The target is apoptosis-associated speck-like protein containing a CARD (ASC), an inflammasome adaptor, here from the Pseudocrenilabrinae cichlids. The site is a helical surface in its C-terminal half, where hydrophobic side chains lie among charged and polar ones. All the structures and binding effects below came from a predictive model, and none from the bench.

Target sequence: MAKTIKSAVAEALEDLKKEDFEKFCHQLLDRRQQPRVKRNKVEDKSRLQVTDALVSTFTEEGALTVALEILKQIGCSDEAKELEEATGGKSSKPAPTDPSSESAGGAGGSKAAGGKHFVDKHKVQLIKRVSNIAPILDELQDNEVINQEQYARIRALSTAQDKMRELYSGPLQASAACKDIFYKILLANEKFLVNELREQD

Starting minibinder, 74 residues: NFWKYRVRRAANRLFRLLIFKGESEDEIVLKIFAIKREENREKIKKLIRELIKEVDKSDEDIREVIDLFKKLLN

Folding the sequences together gives this model.
Amino acid sequence: MAKTIKSAVAEALEDLKKEDFEKFCHQLLDRRQQPRVKRNKVEDKSRLQVTDALVSTFTEEGALTVALEILKQIGCSDEAKELEEATGGKSSKPAPTDPSSESAGGAGGSKAAGGKHFVDKHKVQLIKRVSNIAPILDELQDNEVINQEQYARIRALSTAQDKMRELYSGPLQASAACKDIFYKILLANEKFLVNELREQD
Amino acid sequence: NFWKYRVRRAANRLFRLLIFKGESEDEIVLKIFAIKREENREKIKKLIRELIKEVDKSDEDIREVIDLFKKLLN
């Protein structure tokens, strides 16, 4: 293998002009999706240090995906293409394939792949019917979808419905990955409800 | 206590890896959460052995977590 993902991302960032690298870092910190890169891991850091922060936060393949997204967002499409080619398409290339919603067994389901995420599609039913939210909040914190401050604030709300609404208004808007994590936590804690809603899809 | 904490950390790490790599099949995820929820150490070990058999080990990051689980079985 000629190049690791970490090495390829490092080269892509080192090849950016200073102003594009600064745009990359700003865009990275502006992400609201969990997991988030800590500000002190990015501000005033070298291209290699930012690469390390990406990999430690998102894992190697996740870091590749995030780097490609940001490069495209800041207008560095050629650099994104070069990074994708250098890694042999190891990012989660959305091959046309995945059937998704209706069948059963789908992976993380129908994230951004052309439709609303399951948790968004069924938002009203999930807010209405999820009653024992405490273990769900614990798992969201344990898996870094919400931080300690958010956890404390949401725990202090008086009803399960308000807690769910707060999750939808902030944390779940951060990324498809946060929604995927939430969906799987729901599956583990509300299996019957999730399966019922999936059959309505 | 300490053992179960390490089981939980390994389980969370595997879960997030599977999500970010697009390999988070429902059946595997449910086994991960069954491990996290179970209190009996011998039942946890049984669940871990089943999980190890079903996870694709071609990825180095995933193999690293599988090795952590294997150490916890001892």

Residues numbered above 100 are the target's, and lower numbers are the binder's unless I say otherwise.

The starting design docked through its first two helices. From helix 1, R8 and N12 reached D142, while F15 and I19 lay against I181 and K184. The loop after it hydrogen-bonded to K184 through the backbone of S24. From helix 2, D26 paired with K184 and R198, L30 and F33 covered L187, I185 and A188 between them, and K36 paired with E139 and D142. This design was the first running best.

The first mutant combined N12->D, R16->S and K21->H, and it was predicted to diminish binding sharply. The model could not place it reliably. N12 had hydrogen-bonded to D142, and both N12 and R16 had rested against N143, whereas K21 had no regular partner. An aspartate beside D142 could be repelled, and serine lacks arginine's reach, but the swaps were not tested separately.

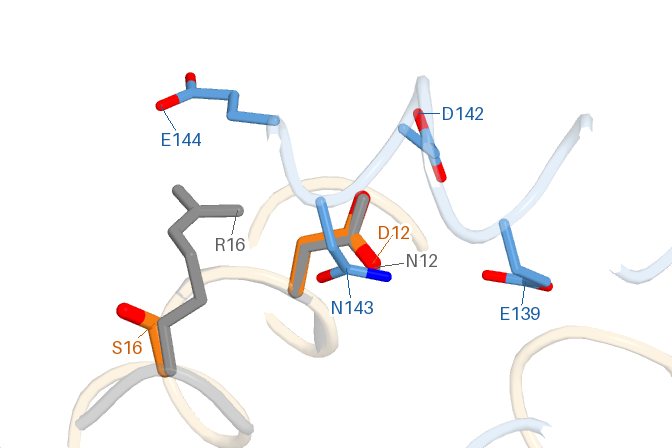
N12->D and R16->S near target E139, D142 and N143, overlaid on the parent pose, with old side chains gray, new ones orange and target residues blue. Here and below, any dashes link polar atoms that lie close in one sampled model; the text goes by what most predictions agree on, which may be fewer bonds.

F15->N, I19->Y and D61->F came next, and together they were far inferior by the score. Again no dependable pose emerged. F15 had lain against N143, I181 and K184, and I19 against D180, I181 and K184. Shrinking one to a polar amide while enlarging its neighbor plausibly spoiled that fit, though D61, outside the interface in helix 4, may also have contributed.

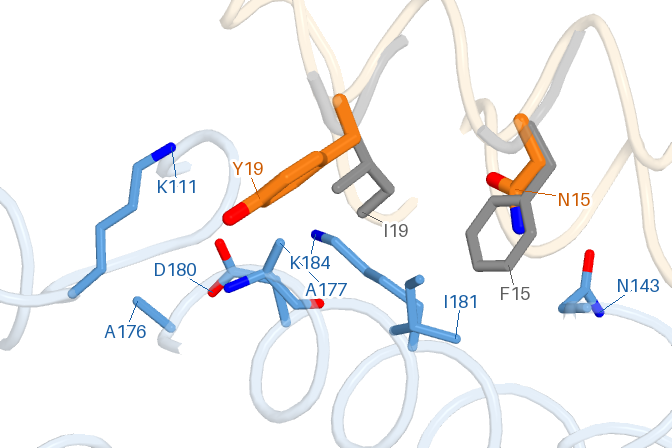
F15->N and I19->Y on the parent pose, near target N143, D180, I181 and K184.

L30->Y, a single swap in helix 2, was predicted to boost binding. The leucine had touched L187 and A188, while the tyrosine kept L187 and reached K191 in place of A188. A flat ring can lie along a lysine's methylene chain, which may be why it suited this spot. The binder also shifted, letting S24 pack against K184 and form a further hydrogen bond to it. This mutant became the running best.

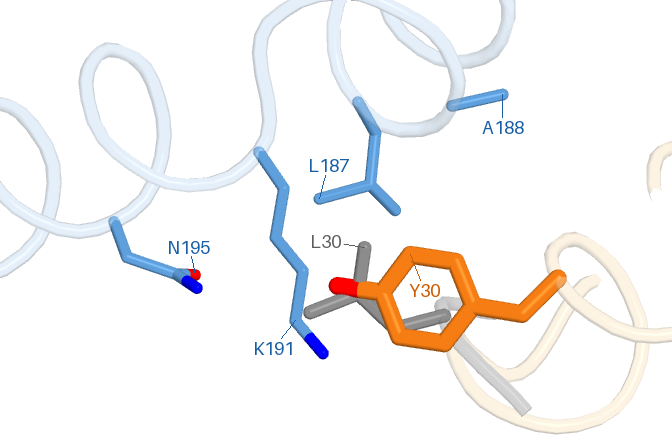
L30->Y beside target L187, A188 and K191.

With D61->E, the design was far inferior by the score to the running best. D61 had made no consistent contact with the target, and the swap kept its charge, yet the model no longer settled on a pose. The contacts offer no explanation.

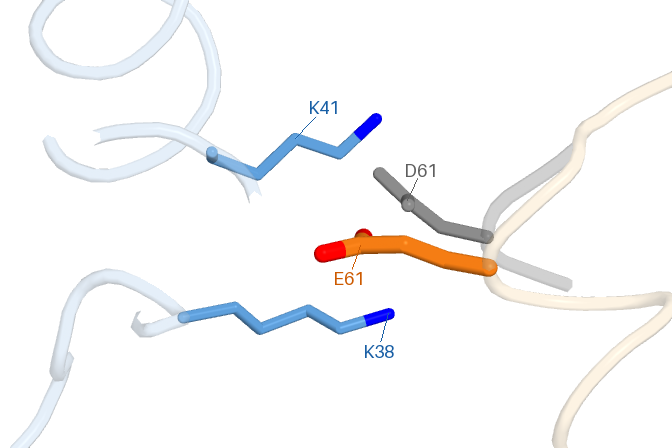
D61->E on the parent pose, with the target's K38 and K41.

F20->I, at the end of helix 1, was predicted to diminish binding greatly. The phenylalanine had rested on A177, but the isoleucine found no lasting partner, and the binder moved. The shorter side chain may simply have fallen short of the target in this setting. The running best kept F20.

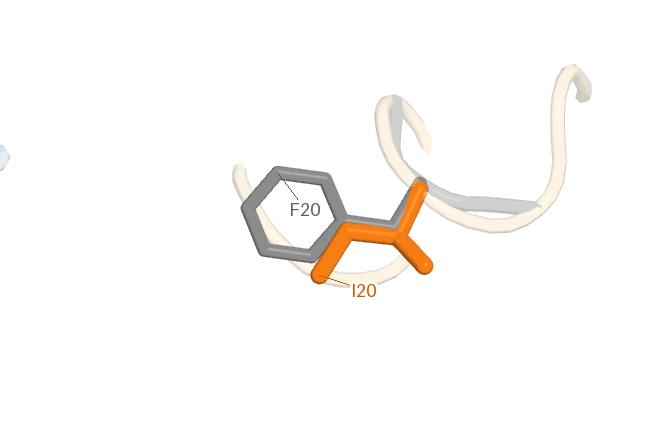
F20->I, with the old binder overlaid on the new pose and no target residue near enough to draw.

A mutant carrying N12->H, R13->D and F33->Y came out far inferior by the score. It had no trustworthy pose. N12 had been hydrogen-bonded to D142, F33 had sat against E139, I185 and A188, and R13 had no stable partner. Histidine might not reproduce the amide's geometry, and a hydroxyl on the F33 ring might be awkward to bury, but neither idea was tested alone.

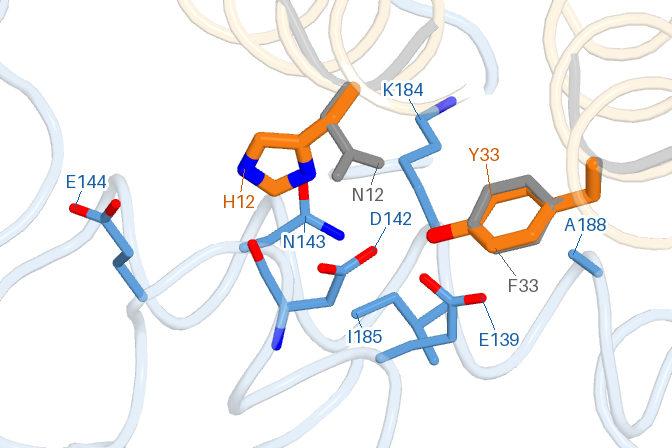
N12->H and F33->Y on the parent pose, among target E139, D142, N143, I185 and A188.

The combination of I19->V, F20->I and E25->S was superior by the score. V19 touched D180, I181 and K184 just as isoleucine had, I20 again lost A177, and position 25 made no consistent contact before or after. The pose changed, so perhaps the smaller valine or the removal of a loop charge allowed a better seating, though the contacts don't show how. F20->I had fared badly alone, so its effect evidently depended on the accompanying swaps. All three were carried into the new running best.

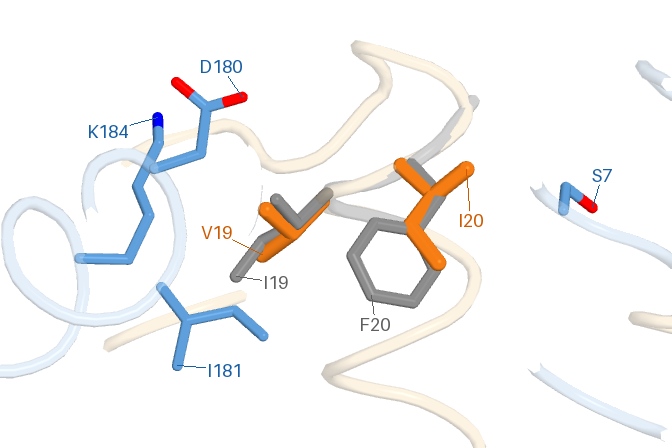
I19->V and F20->I, with the old binder on the new pose, showing target D180, I181 and K184.

A10->V left predicted binding essentially unchanged. Neither side chain engaged the target regularly, although a shift in pose brought R16 against I181. This helix 1 position seemed to tolerate a little more bulk without profiting from it, and the swap was not kept.

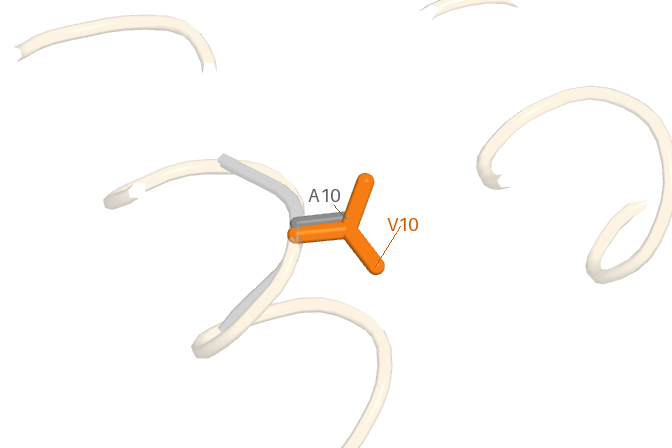
A10->V, with the old binder on the new pose and no target residue within drawing range.

F15->Y, S24->A and K36->R, made together, were predicted to diminish binding severely. The model found no convincing placement. In the running best, F15 fitted among N143, I181, K184 and I185, S24 hydrogen-bonded to K184, and K36 formed salt bridges with E139 and D142. Each swap looked conservative, but each altered an interface residue. A tyrosine hydroxyl crowding the isoleucines is one possible cause among several.

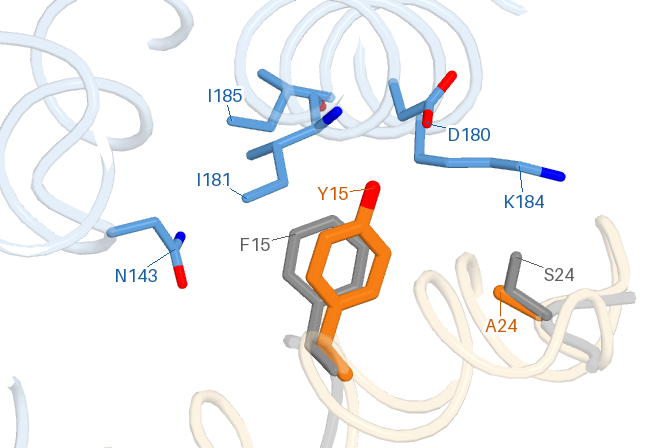
F15->Y and S24->A on the parent pose, near target N143, I181, K184 and I185.

F33->M was inferior by the score, by a clear but not drastic margin. Methionine still touched E139 and A188 but lost I185, and the pose shifted. Because this swap came alone, it suggests that hydrophobicity was not enough here, and that the broad ring covered the patch better than a slender, flexible chain. F33 stayed.

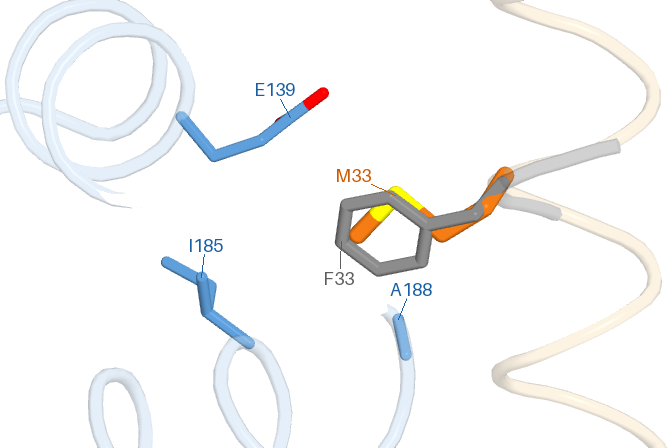
F33->M beside target E139, I185 and A188.

A large drop in binding was predicted for F15->P. The ring's contacts with N143, I181, K184 and I185 gave way to an unresolved pose. Proline removes most of the side chain's reach and also lacks the backbone NH that a helix uses, so both the packing and helix 1 itself may have suffered.

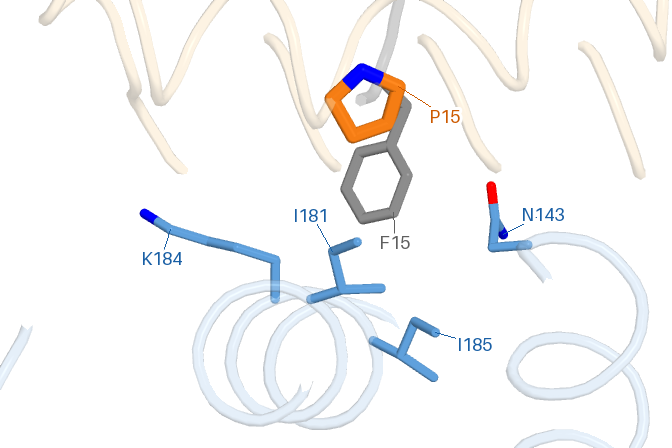
F15->P on the parent pose, facing target N143, I181, K184 and I185.

The mutant with S24->A, Y30->F and I44->T was predicted to boost binding. A24 gave up serine's additional hydrogen bond to K184 but kept the one made through the backbone. F30 lay on L187 and K191 as the tyrosine had, and position 44 in helix 3 remained outside the interface. As the binder shifted, R8 and K36 both lost their salt bridges to D142. Those bridges and the two hydroxyls were apparently dispensable here, although the gain cannot be assigned to any one swap. This became the running best, with all three swaps retained.

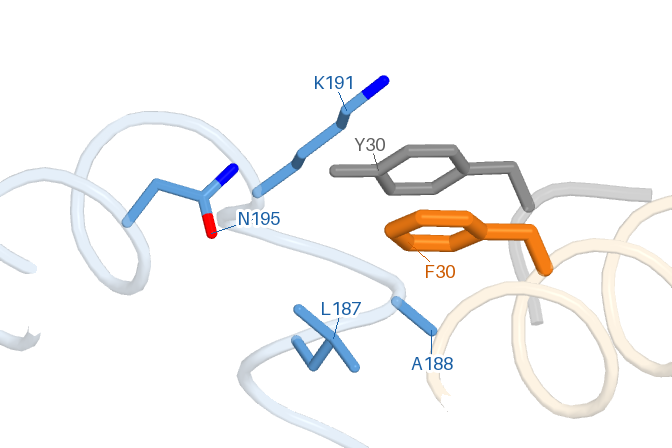
Y30->F beside target L187, A188 and K191.

F30->L, R41->E and E42->R together proved far inferior by the score. Leucine held on to L187 but did not reach K191, and the two helix 3 positions had no regular target contact in either form. In the altered pose, V19 left K184 and V29 left L187. Salt bridges from R8 to D142 and from D26 to K184 returned, as did F15's contact with I181, without rescuing the design. The result agreed with the earlier preference for a ring at position 30, though the charge reversals may share the responsibility.

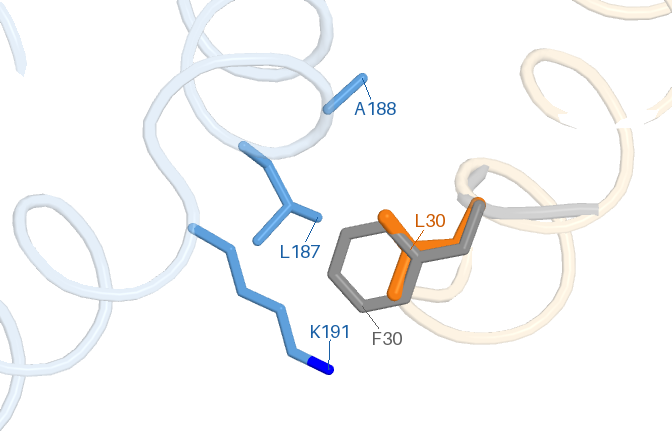
F30->L, with the old binder on the new pose, near target L187, A188 and K191.

On its own, F15->L was predicted to diminish binding by a wide margin. Phenylalanine had spanned N143, K184 and I185, whereas leucine only grazed N143. The binder moved, R16 lost its hold on N143, and V19 came off K184. N12 picked up hydrogen bonds to D142 and K36 regained its salt bridge there, but these did not compensate. Leucine is hydrophobic and comfortable in helices, so the ring's size and shape were probably what mattered.

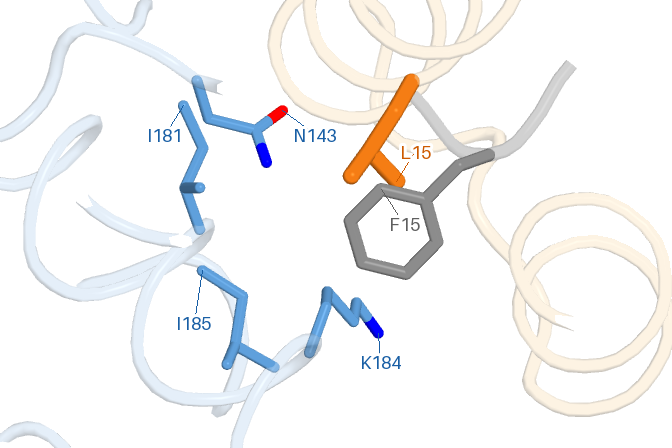
F15->L beside target N143, I181, K184 and I185.

A24->E, in the loop, was far inferior by the score. The glutamate packed against K184 and formed a salt bridge with it, but the backbone hydrogen bond to that lysine disappeared. The shifted binder also lost the R16 hydrogen bond to N143 and the contacts of V19 with K184 and V29 with L187. In exchange, R8 paired with D142, R16 paired with the target's E14, and F15 touched I181. I would infer that a small side chain let the loop approach K184 closely, and that an exposed ion pair was a poor substitute.

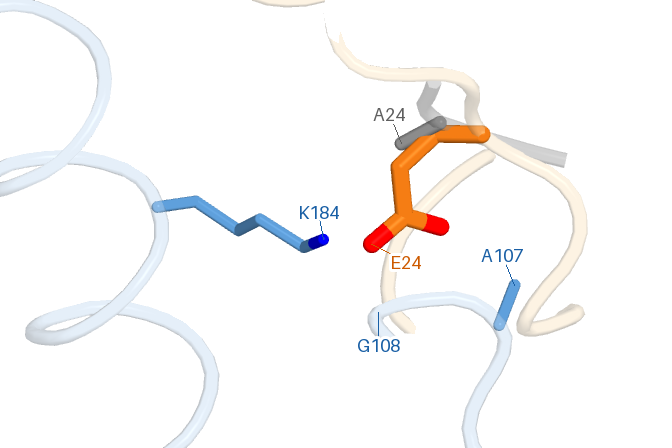
A24->E, with the old binder on the new pose, near target A107, G108 and K184.

When A24->E was combined with D26->E and K36->Q, the model predicted greatly diminished binding. No reliable complex was obtained. Besides the A24 backbone bond to K184, the parent had D26 resting on L187 and paired with R198, and K36 paired with E139. Lengthening the acid might have disturbed the first pairing, and neutral glutamine could not supply the second. Since A24->E was already costly alone, this said little about the other swaps.

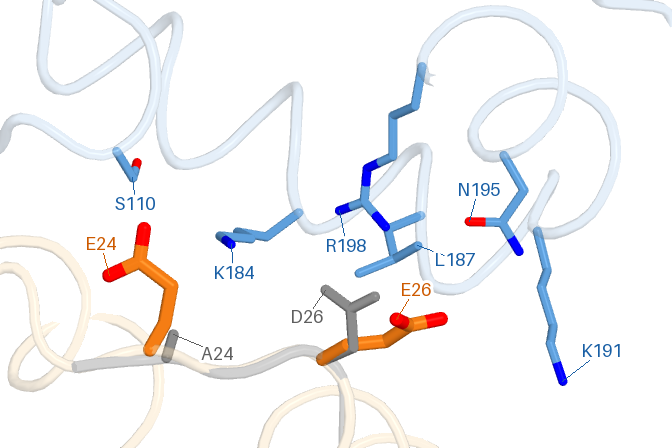
A24->E and D26->E on the parent pose, near target K184, L187, K191 and R198.

F30->P left the design far inferior by the score. Where the ring had covered L187 and K191, proline made no lasting contact. D26 and V29 also came away from L187, and V19 from K184, which suggests a distorted or displaced helix 2. As in the mutant containing F30->L, the binder instead paired R8 with D142 and D26 with K184, and brought F15 against I181.

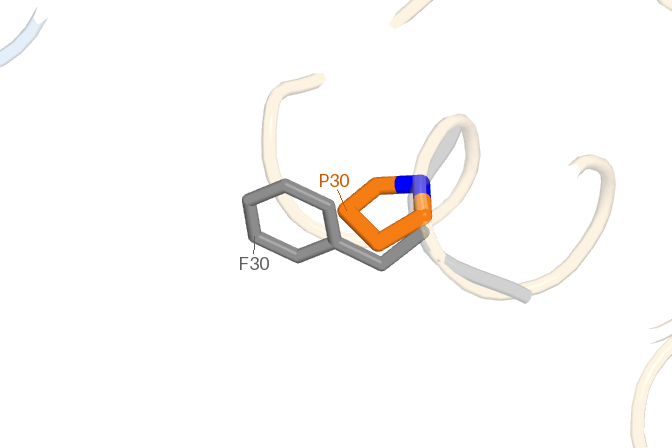
F30->P, with the old binder on the new pose and no target residue close enough to show.

For F15->S, A24->D and K36->S, the prediction was heavily diminished binding. The model could not dock this mutant with any certainty. It removed the ring that lay against N143, K184 and I185, put an acid where the loop backbone met K184, and took away the charge that paired with E139. The first two changes resembled single swaps that had been costly, but their separate shares here are unknown.

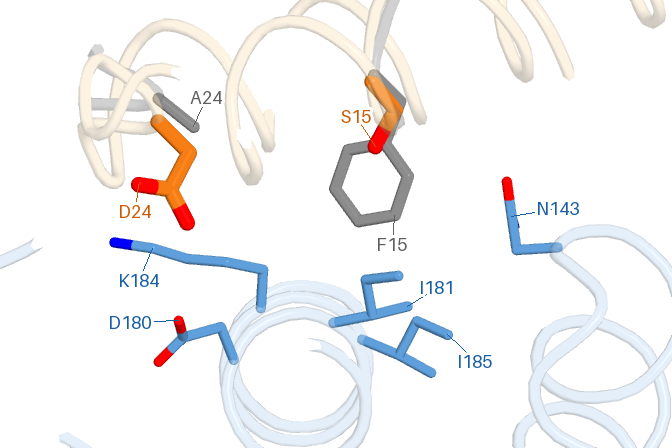
F15->S and A24->D on the parent pose, near target N143, D180, K184 and I185.

The best design overall was the mutant that introduced S24->A, Y30->F and I44->T. Relative to the start, it carried I19->V, F20->I, S24->A, E25->S, L30->F and I44->T. It was far superior by the score to the starting design, and the model was confident of its interface, though whether it really binds is unknown.

Final sequence: NFWKYRVRRAANRLFRLLVIKGEASDEIVFKIFAIKREENREKTKKLIRELIKEVDKSDEDIREVIDLFKKLLN

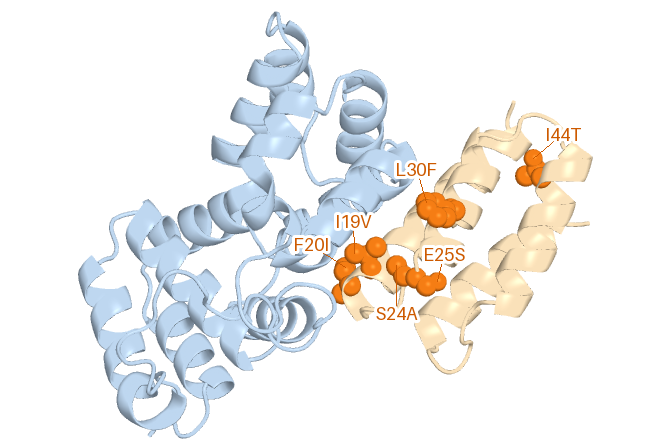
The whole final complex, with the target pale blue, the binder pale orange and side chains that differ from the start as orange spheres.

For this target, the predictions favored aromatic rings at three binder positions: F15 against N143, K184 and I185, phenylalanine or tyrosine at 30 across L187 and K191, and F33 over E139, I185 and A188. Compact hydrophobic side chains filled in around them, with V19 on D180, I181 and K184, and V29 on K184 and L187. Position 24 did best with a small residue, alanine or serine, whose backbone could hydrogen-bond to K184.

Polar groups completed the modelled interface, with N12 and R16 at N143, D26 paired with R198, K36 paired with E139, and R37 hydrogen-bonded to N189 and the backbone of A188. None of these was varied alone, so the case for them is weaker.

The predictions argued against replacing the rings with aliphatic side chains, putting proline in the contact helices, or placing an acid at 24. They also gave little reason to chase salt bridges to D142 or K184 at the expense of close packing on K184, I185 and L187.